# Remodelling a nanobody surface against DinB

The target is damage-inducible protein DinB from Acidobacteriota, possibly one domain of it: MSLTPNQAKVIADYTLTDYEHERAPTKRVISAVPAGQESYAPSAKCMKSLDLAWHLASSELFFLNGVCSGQFSSGESKRPDHIRNAQDVLAWYEENLPPAVARARQLSAEQLAQVIDFFGMMQLPGVVYLTLMVKHSAHHRGQLSAYLRPMGAKVPGIYGPSGDTQ

The binder is a nanobody, numbered sequentially along its chain: QVQLQESGGGLVQAGGSLRLSCAASGSIISTNINGWYRQAPGKEREFVATIIPYGIDFYADSVKGRFTISRDNAKNTVYLQMNSLKPEDTAVYYCAVAPPGKGPKTENYKYWGQGTQVTVSS

Predicted starting complex, target first:
């Protein structure tokens, strides 16, 4: 796949604006993970709730940094020892994501159209990885939302009210 | 030095399932490319599945829909769930880890396990 710089810029402007509207629902779902439920998973084959919250949050920075630098050379961020609960994830998210989005908004149309290798498995224009970031976050946010009731928490509204917010 | 140890192989009837595990001695699973390869007698080692950062996975055409790669970062372990097994899946299965900047080619995998035998009888 290739894009002209003008096409890439239009997609990026839409995607980053759309992403800004996604951050609040993401924060609501992360903040809803109850204290004491950090190890919950619906089965032994599923990611634990705190690790899923970290995966969700850290993936956004990973995609933004890769697009801004023009390369994906780092692996997945292991959850740091000081990130012990949902509030720690949320604080990290609020500290780290706004500056990264600001850097992405400053990318030129040429940078956004630049094809970036993704671990030898995909070669896509930089802006397409921003669209993957949004899709990846929406998927895992939905996954984490499904954990909430079994953990004894209320499910917040995402794209409108939930059964718990009516 | 990183060490990889496979387990979960064995003898299984066609149509059956096995789950392979690959435990790493260091915290390298989440930060690297993780792959499963297999080698049947008299054949070259072939790609089976890979998982790259943030859970994007890829499969050989011969195993798509039947095999699932996954990992547990907290346990530093990669898995291969193998369903609907066929006699053609009989091979020694190897897990491998590569640095993230190189891609999933065999020559780029820096660490390999010793292998686990999977035998599928008809």
């Amino acid at each position: 796949m290739s894009l002209t710089p003008n096409q890439a810029k239009v997609i990026a402007d839409y995607t980053l604006t759309d992403y800004e509207h996604e951050r609040a629902p993401t924060k609501r779902v992360i903040s809803a993970v109850p204290a004491g439920q950090e190890s919950y998973a619906p089965s032994a084959k599923c990611m634990k709730s705190l690790d899923l919250a970290w995966h969700l949050a850290s993936s956004e920075l990973f995609f933004l940094n890769g697009v801004c630098s023009g390369q994906f050379s780092s692996g997945e961020s292991k959850r740091p020892d000081h990130i012990r609960n949902a509030q720690d994830v949320l604080a990290w998210y609020e500290e780290n994501l706004p500056p990264a989005v600001a850097r992405a908004r400053q990318l030129s149309a040429e940078q956004l159209a630049q094809v970036i290798d993704f671990f030898g498995m995909m070669q896509l224009p930089g802006v397409v990885y921003l669209t993957l970031m949004v899709k990846h976050s929406a998927h895992h946010r939905g996954q984490l939302s499904a954990y909430l009731r079994p953990m004894g928490a209320k499910v917040p509204g995402i794209y409108g009210p939930s059964g718990d917010t009516q | 030095q990183v060490q990889l140890q496979e387990s979960g192989g064995g003898l299984v009837q066609a149509g059956g399932s096995l789950r392979l595990s690959c435990a790493a001695s260091g915290s390298i699973i989440s930060t690297n490319i993780n792959g499963w390869y297999r080698q049947a007698p008299g054949k070259e080692r072939e790609f089976v599945a890979t998982i790259i950062p943030y859970g994007i996975d890829f499969y050989a055409d011969s195993v798509k829909g039947r095999f699932t790669i996954s990992r547990d970062n907290a346990k530093n372990t990669v898995y291969l769930q193998m369903n609907s097994l066929k006699p053609e899946d009989t091979a020694v299965y190897y897990c491998a880890v590569a640095p993230p900047g190189k891609g999933p080619k065999t020559e780029n995998y820096k660490y390999w396990g010793q292998g686990t035998q999977v035998t599928v009888s008809s």

The target's site is greasy at its centre, where F118, F119, M121 and M122 lie near the helix residues F62, F63 and L132. Around this run polar groups: S58, S59, the loop residues S73, S74, E76 and S77, of which E76 is acidic, and the histidines H55 and H136. The starting binder meets the site mainly through CDR2, with Y54 reaching the helices and I52, I56 and F58 facing the greasy centre. CDR3 adds P100 and P104.

Structures and outcomes alike are computed: a prediction model's score of the interface, not a laboratory measurement, decides how each mutant compares with the working design. Whether any of these designs really binds is unknown.

## 1. F58I

The first mutant carries the swap F58I in CDR2. In the working design, the binder's F58 packs against the target's M121 and M122.

The swap is predicted to impair binding, so F58 stays. The model finds no reliable placement for I58. Isoleucine is still greasy, but it is smaller and lacks the aromatic ring, which probably leaves the two methionines less well covered.

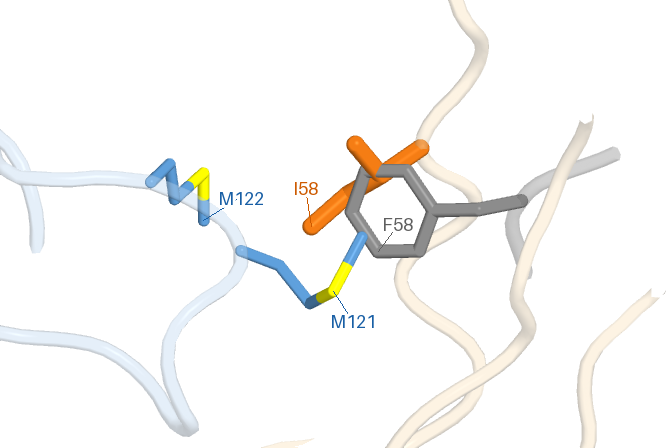
Close-up of F58I near the target's M121 and M122, with the old side chain in gray, the new one in orange and the target's residues in blue. Each close-up shows one of several predicted models, with close polar atoms joined by dashes; the text goes by what most predictions agree on, which may be fewer bonds.

## 2. I56F

Also in CDR2, this mutant has the swap I56F. The binder's I56 packs only against the target's F118.

The swap is computed to be favorable, and F56 enters the working design. The new ring packs against the target's F63, F118 and L132. Nearby, P100 gains contact with G75 but loses F119, and the backbone hydrogen bond between the binder's S30 and E76 disappears. The likely reason for the gain is size: a larger greasy side chain covers more of a greasy patch.

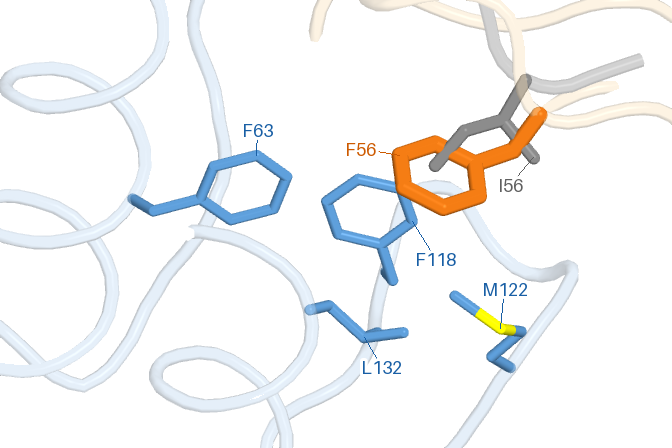
Close-up of I56F with the target's F63, F118, M122 and L132.

## 3. Y54H and F58Y

Two CDR2 swaps come together here, Y54H and F58Y. The binder's Y54 packs against the target's H55, S58, S59, F62, E76 and H136. Its side chain hydrogen-bonds to S58 and to the backbone of S77, while its own backbone bonds to E76 and H136. F58 still covers M121 and M122.

The pair is predicted to bind much more weakly, and the working design is unchanged. Neither new side chain is placed with confidence. Histidine is smaller than tyrosine and may fill this many-sided contact poorly, but the pair alone cannot divide the loss between its swaps.

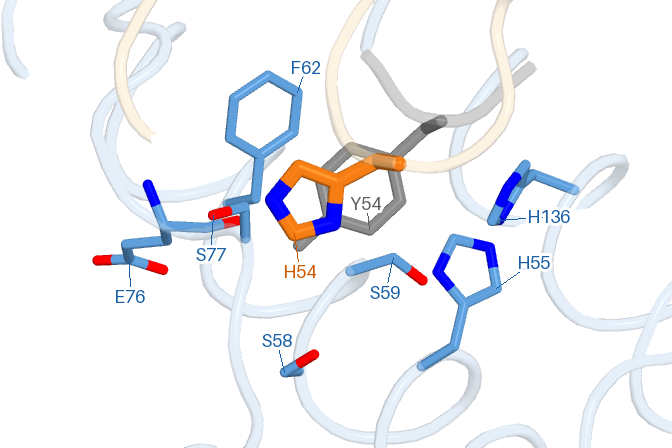
Close-up of Y54H with the target's H55, S58, S59, F62, E76, S77 and H136.

## 4. T50R, F56Y and F58Y

This mutant combines T50R, F56Y and F58Y. In the working design, the binder's T50 packs against the target's M121, F56 against F63, F118 and L132, and F58 against M121 and M122.

Together the swaps are computed to be strongly unfavorable, and none is kept. The model cannot settle any of the three new side chains. All of them bring polarity or charge to a greasy surface, a plausible cause, though their separate shares are unknown.

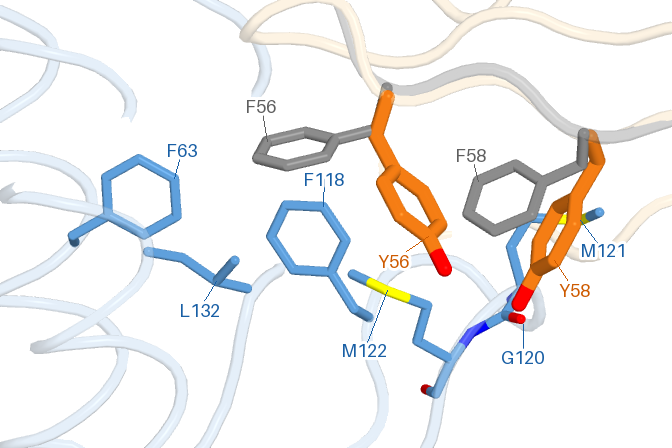
Close-up of F56Y and F58Y, laid onto the earlier design's pose, with the target's F63, F118, G120, M121, M122 and L132.

## 5. G103L

The swap G103L moves to CDR3, where the binder's G103 only grazes the target's F119.

No real change is predicted, and G103 remains. L103 lies near D117, F119 and G120 without packing firmly on any of them. Elsewhere, P53 gains contact with F62, and the side chain of Y54 gains a hydrogen bond to the backbone of S58. Extra greasy bulk seems to bring little when it finds no firm partner.

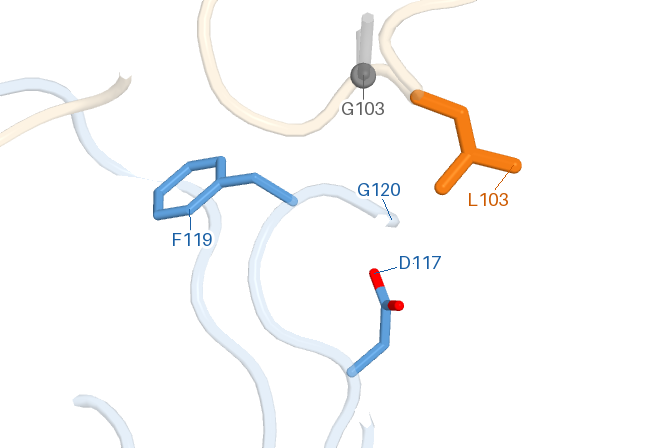
Close-up of G103L with the target's D117, F119 and G120.

## 6. Y54D

Here Y54D is the only swap. The binder's Y54 has the same broad set of contacts as before, from the target's H55 to H136, including its hydrogen bonds to S58, E76, S77 and H136.

The mutant is predicted to bind far worse, and Y54 stays. D54 has no dependable placement. Aspartate is small, has no ring and carries a negative charge into a region that holds the target's E76, which probably explains much of the loss. This time the effect belongs to position 54 alone.

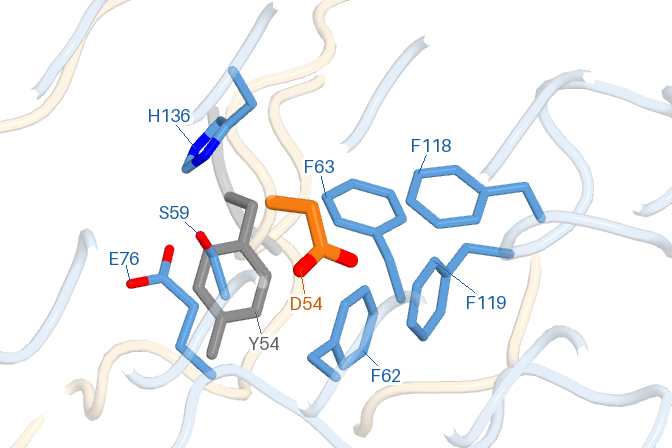
Close-up of Y54D, laid onto the earlier design's pose, with the target's S59, F62, F63, E76, F118, F119 and H136.

## 7. T31K and P100D

This mutant joins T31K in CDR1 to P100D in CDR3. The binder's T31 sits loosely by the target's G75 and E76, while P100 packs against S74 and G75.

The pair is computed to be roughly neutral, so the working design stands. K31 comes close to the target's K78, a like charge, and D100 keeps only a loose approach to S73. Neither change looks helpful, and the contacts do not show why the prediction holds level.

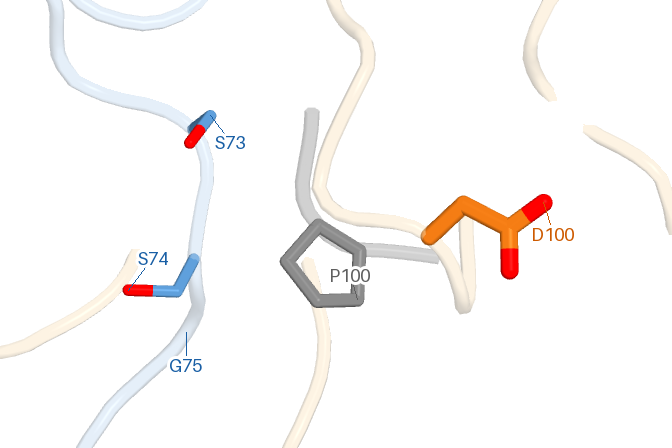
Close-up of P100D with the target's S73, S74 and G75.

## 8. I52V, P53F and G101D

Three swaps arrive at once: I52V, P53F and G101D. The binder's I52 packs against the target's F118, F119 and M121, and P53 against G75 and F119. G101 shares a backbone-to-backbone hydrogen bond with S73.

A large predicted loss follows, and all three are dropped. None of the new residues is placed reliably. The bulk of F53 or the charge of D101 could be to blame, but nothing here separates them.

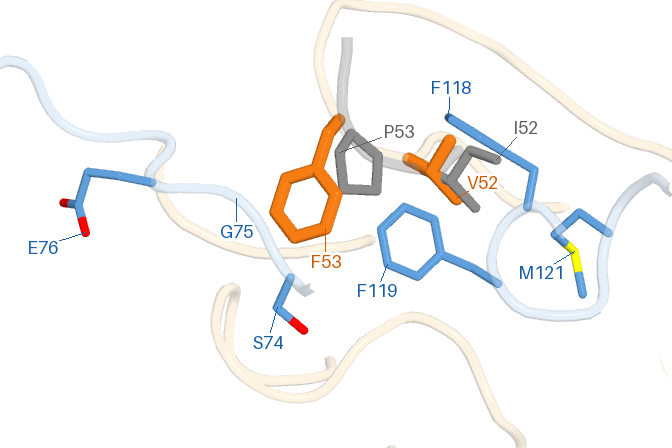
Close-up of P53F and I52V with the target's S74, G75, E76, F118, F119 and M121.

## 9. F58Y

F58Y now stands alone. The binder's F58 packs against the target's M121 and M122.

The swap is predicted to bind more weakly, and F58 is retained. The model gives Y58 no clear position. Tyrosine keeps the ring, so the likely problem is its added polar hydroxyl beside greasy methionines. The loss is smaller than when Y54H came along, which suggests that Y54H does harm of its own.

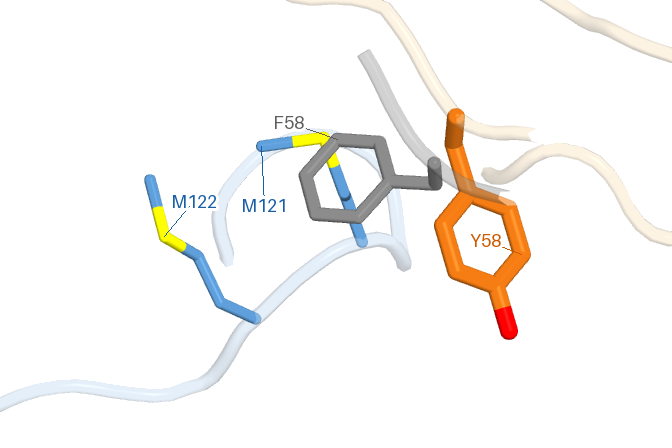
Close-up of F58Y with the target's M121 and M122.

## 10. Y54L, F58R and P100G

This mutant combines Y54L, F58R and P100G. The binder's Y54 holds its wide set of packing and hydrogen-bond contacts, F58 covers the target's M121 and M122, and P100 packs against S74 and G75.

The combination is computed to be highly unfavorable, and the working design is left alone. No new side chain finds a trustworthy place. Leucine cannot replace tyrosine's hydroxyl, and arginine puts charge beside methionines; either may contribute.

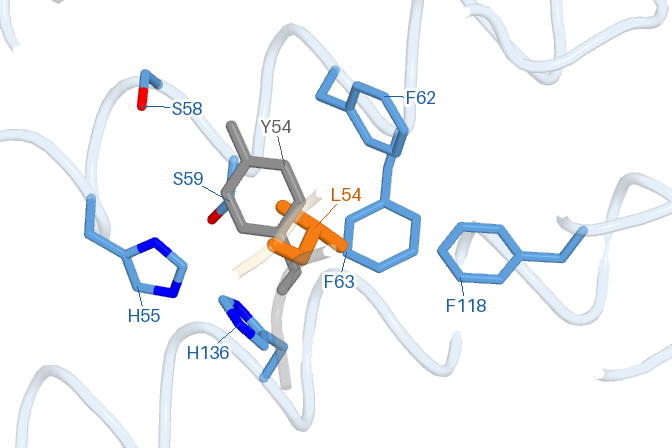
Close-up of Y54L with the target's H55, S58, S59, F62, F63, F118 and H136.

## 11. G101S and P104S

Two CDR3 positions change, through G101S and P104S. The binder's G101 shares a backbone-to-backbone hydrogen bond with the target's S73, and P104 packs against G120 and M121.

The pair is predicted to improve binding, and both serines join the working design. S101 keeps the bond to S73. S104 still packs against M121 and adds two hydrogen bonds to the backbone of F119, one from its backbone and one from its side chain. P100 also regains contact with F119. Serine's hydroxyl can form a bond that proline's side chain cannot, a likely source of the gain, though the swaps are not tested apart.

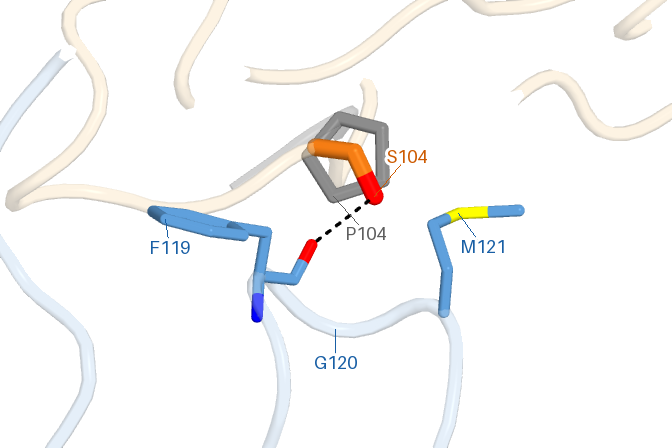
Close-up of P104S with the target's F119, G120 and M121.

## 12. P99V

P99V is a single swap in CDR3. The binder's P99 makes no steady contact with the target.

The mutant is predicted to bind far more weakly, and P99 stays. V99 is not confidently placed. Contacts do not explain so large an effect, since there were none to lose.

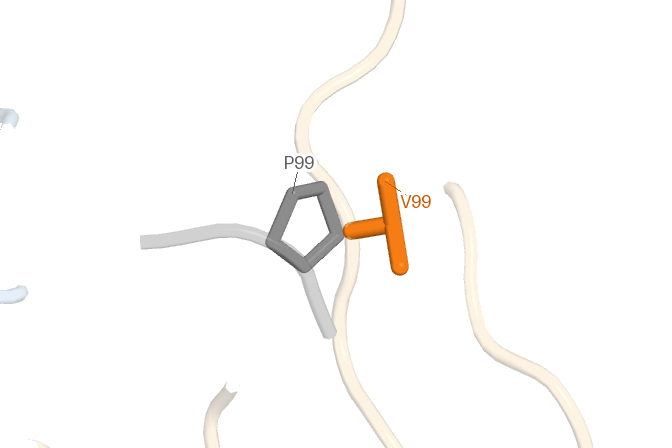
Close-up of P99V, laid onto the earlier design's pose, with no target residue near enough to be drawn.

## 13. T50Y, I52E and P100L

The swaps here are T50Y, I52E and P100L. The binder's T50 packs against the target's M121, I52 against F118 and F119, and P100 against S74, G75 and F119.

Together they bring a severe predicted loss, and none is adopted. All three new side chains lack a credible placement. Glutamate's charge facing two phenylalanines is a likely contributor, but the other swaps may matter too.

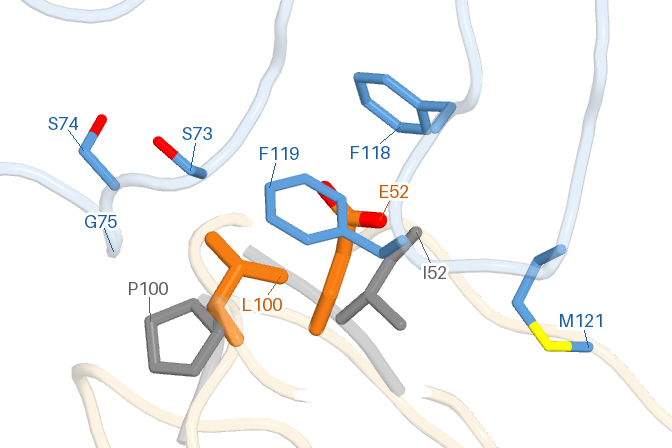
Close-up of P100L and I52E, laid onto the earlier design's pose, with the target's S73, S74, G75, F118, F119 and M121.

## 14. D57T

D57T is the only swap. The binder's D57, in CDR2, has no steady contact with the target.

The effect is computed to be negligible, and D57 is kept. T57 makes no steady contact either. The backbone of Y54 loses its hydrogen bond to H136, without a clear predicted cost.

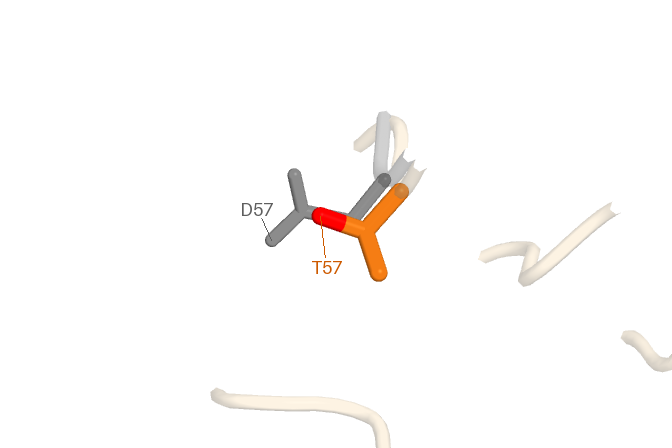
Close-up of D57T, with no target residue near enough to be drawn.

## 15. T31G

In CDR1, T31G removes a small polar side chain. The binder's T31 lies loosely beside the target's G75 and E76.

Predicted binding is about level, and the working design keeps T31. G31 sits just as loosely by the same residues, so little was there to lose. The side chain of Y54 no longer bonds to that of S58, yet the overall prediction barely moves.

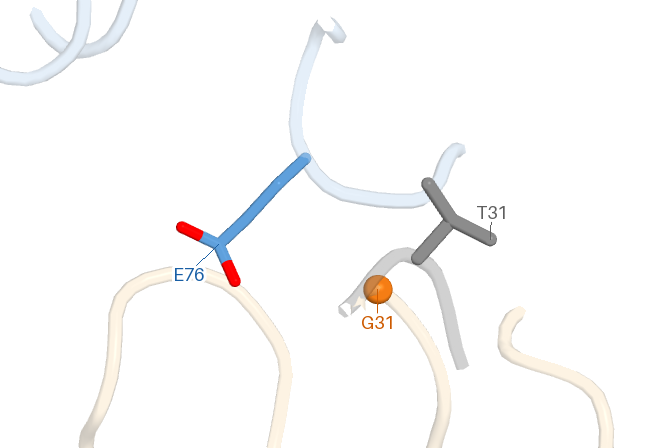
Close-up of T31G with the target's E76.

## 16. I52V, G55D and D57T

This mutant brings three CDR2 swaps: I52V, G55D and D57T. The binder's I52 packs against the target's F118 and F119, G55 lies loosely near E76, and D57 has no steady contact.

The set is computed to be favorable, and all three swaps are carried forward. V52 keeps both phenylalanine contacts, and T57 still touches nothing steadily. The side chain of Y54 gains a hydrogen bond to the backbone of S58, while its backbone loses the one to H136. D55 sits near E76, a like charge that should not help by itself. The contacts leave the gain largely unexplained. D57T alone was neutral, so the benefit probably needs one or both of the other swaps.

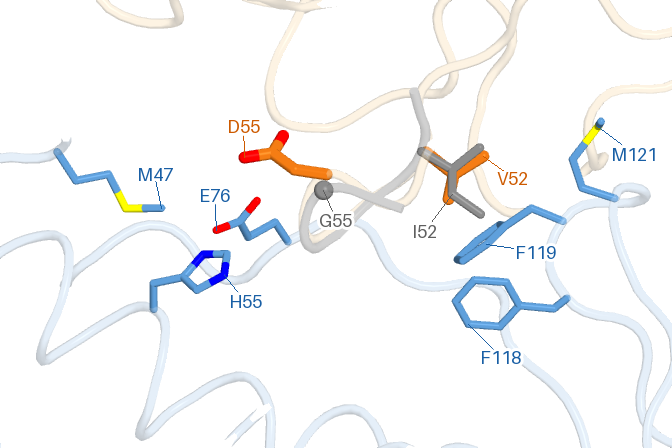
Close-up of I52V and G55D with the target's M47, H55, E76, F118, F119 and M121.

## The final design

The last working design is the best overall, with a large predicted gain over the start. It carries I52V, G55D, I56F, D57T, G101S and P104S: QVQLQESGGGLVQAGGSLRLSCAASGSIISTNINGWYRQAPGKEREFVATIVPYDFTFYADSVKGRFTISRDNAKNTVYLQMNSLKPEDTAVYYCAVAPPSKGSKTENYKYWGQGTQVTVSS

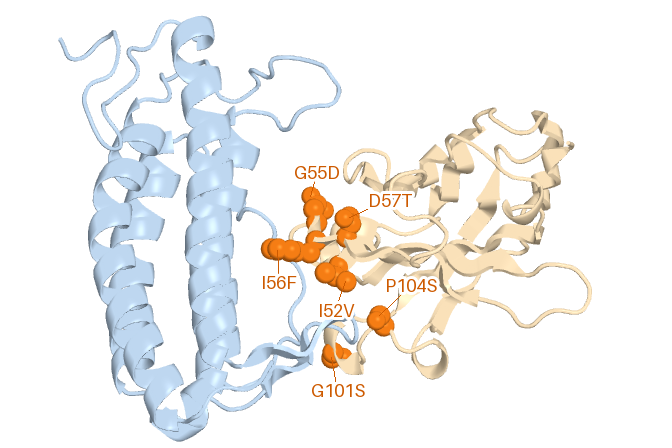
The whole final complex, with the target in pale blue, the binder in pale orange and the side chains that differ from the start as orange spheres.

## What this target wants from a binder

The predictions favor a greasy CDR2 face with one versatile tyrosine. Position 54 wants that tyrosine, which packs among the target's helix residues and hydrogen-bonds at the polar rim; aspartate alone is very costly, and histidine and leucine appear only in losing groups. Position 58 wants phenylalanine over M121 and M122, since both isoleucine and tyrosine are worse by themselves. Position 56 gains from phenylalanine's size against F63, F118 and L132.

Position 52 suits a greasy side chain facing F118 and F119. Valine occurs in both a losing and a winning group, so its own effect is open, while glutamate looks risky. Threonine at 50 is best left alone, as arginine and tyrosine appear only in groups that lose heavily.

In CDR3, serine at 104 is promising for its hydrogen bonds to the backbone of F119, though it was tested only with G101S. Proline at 99 should stay, even though its contacts do not say why. Positions 31, 57 and 103 look tolerant and offer little by themselves. Above all, the predictions advise against putting charge or added polarity on the greasy centre.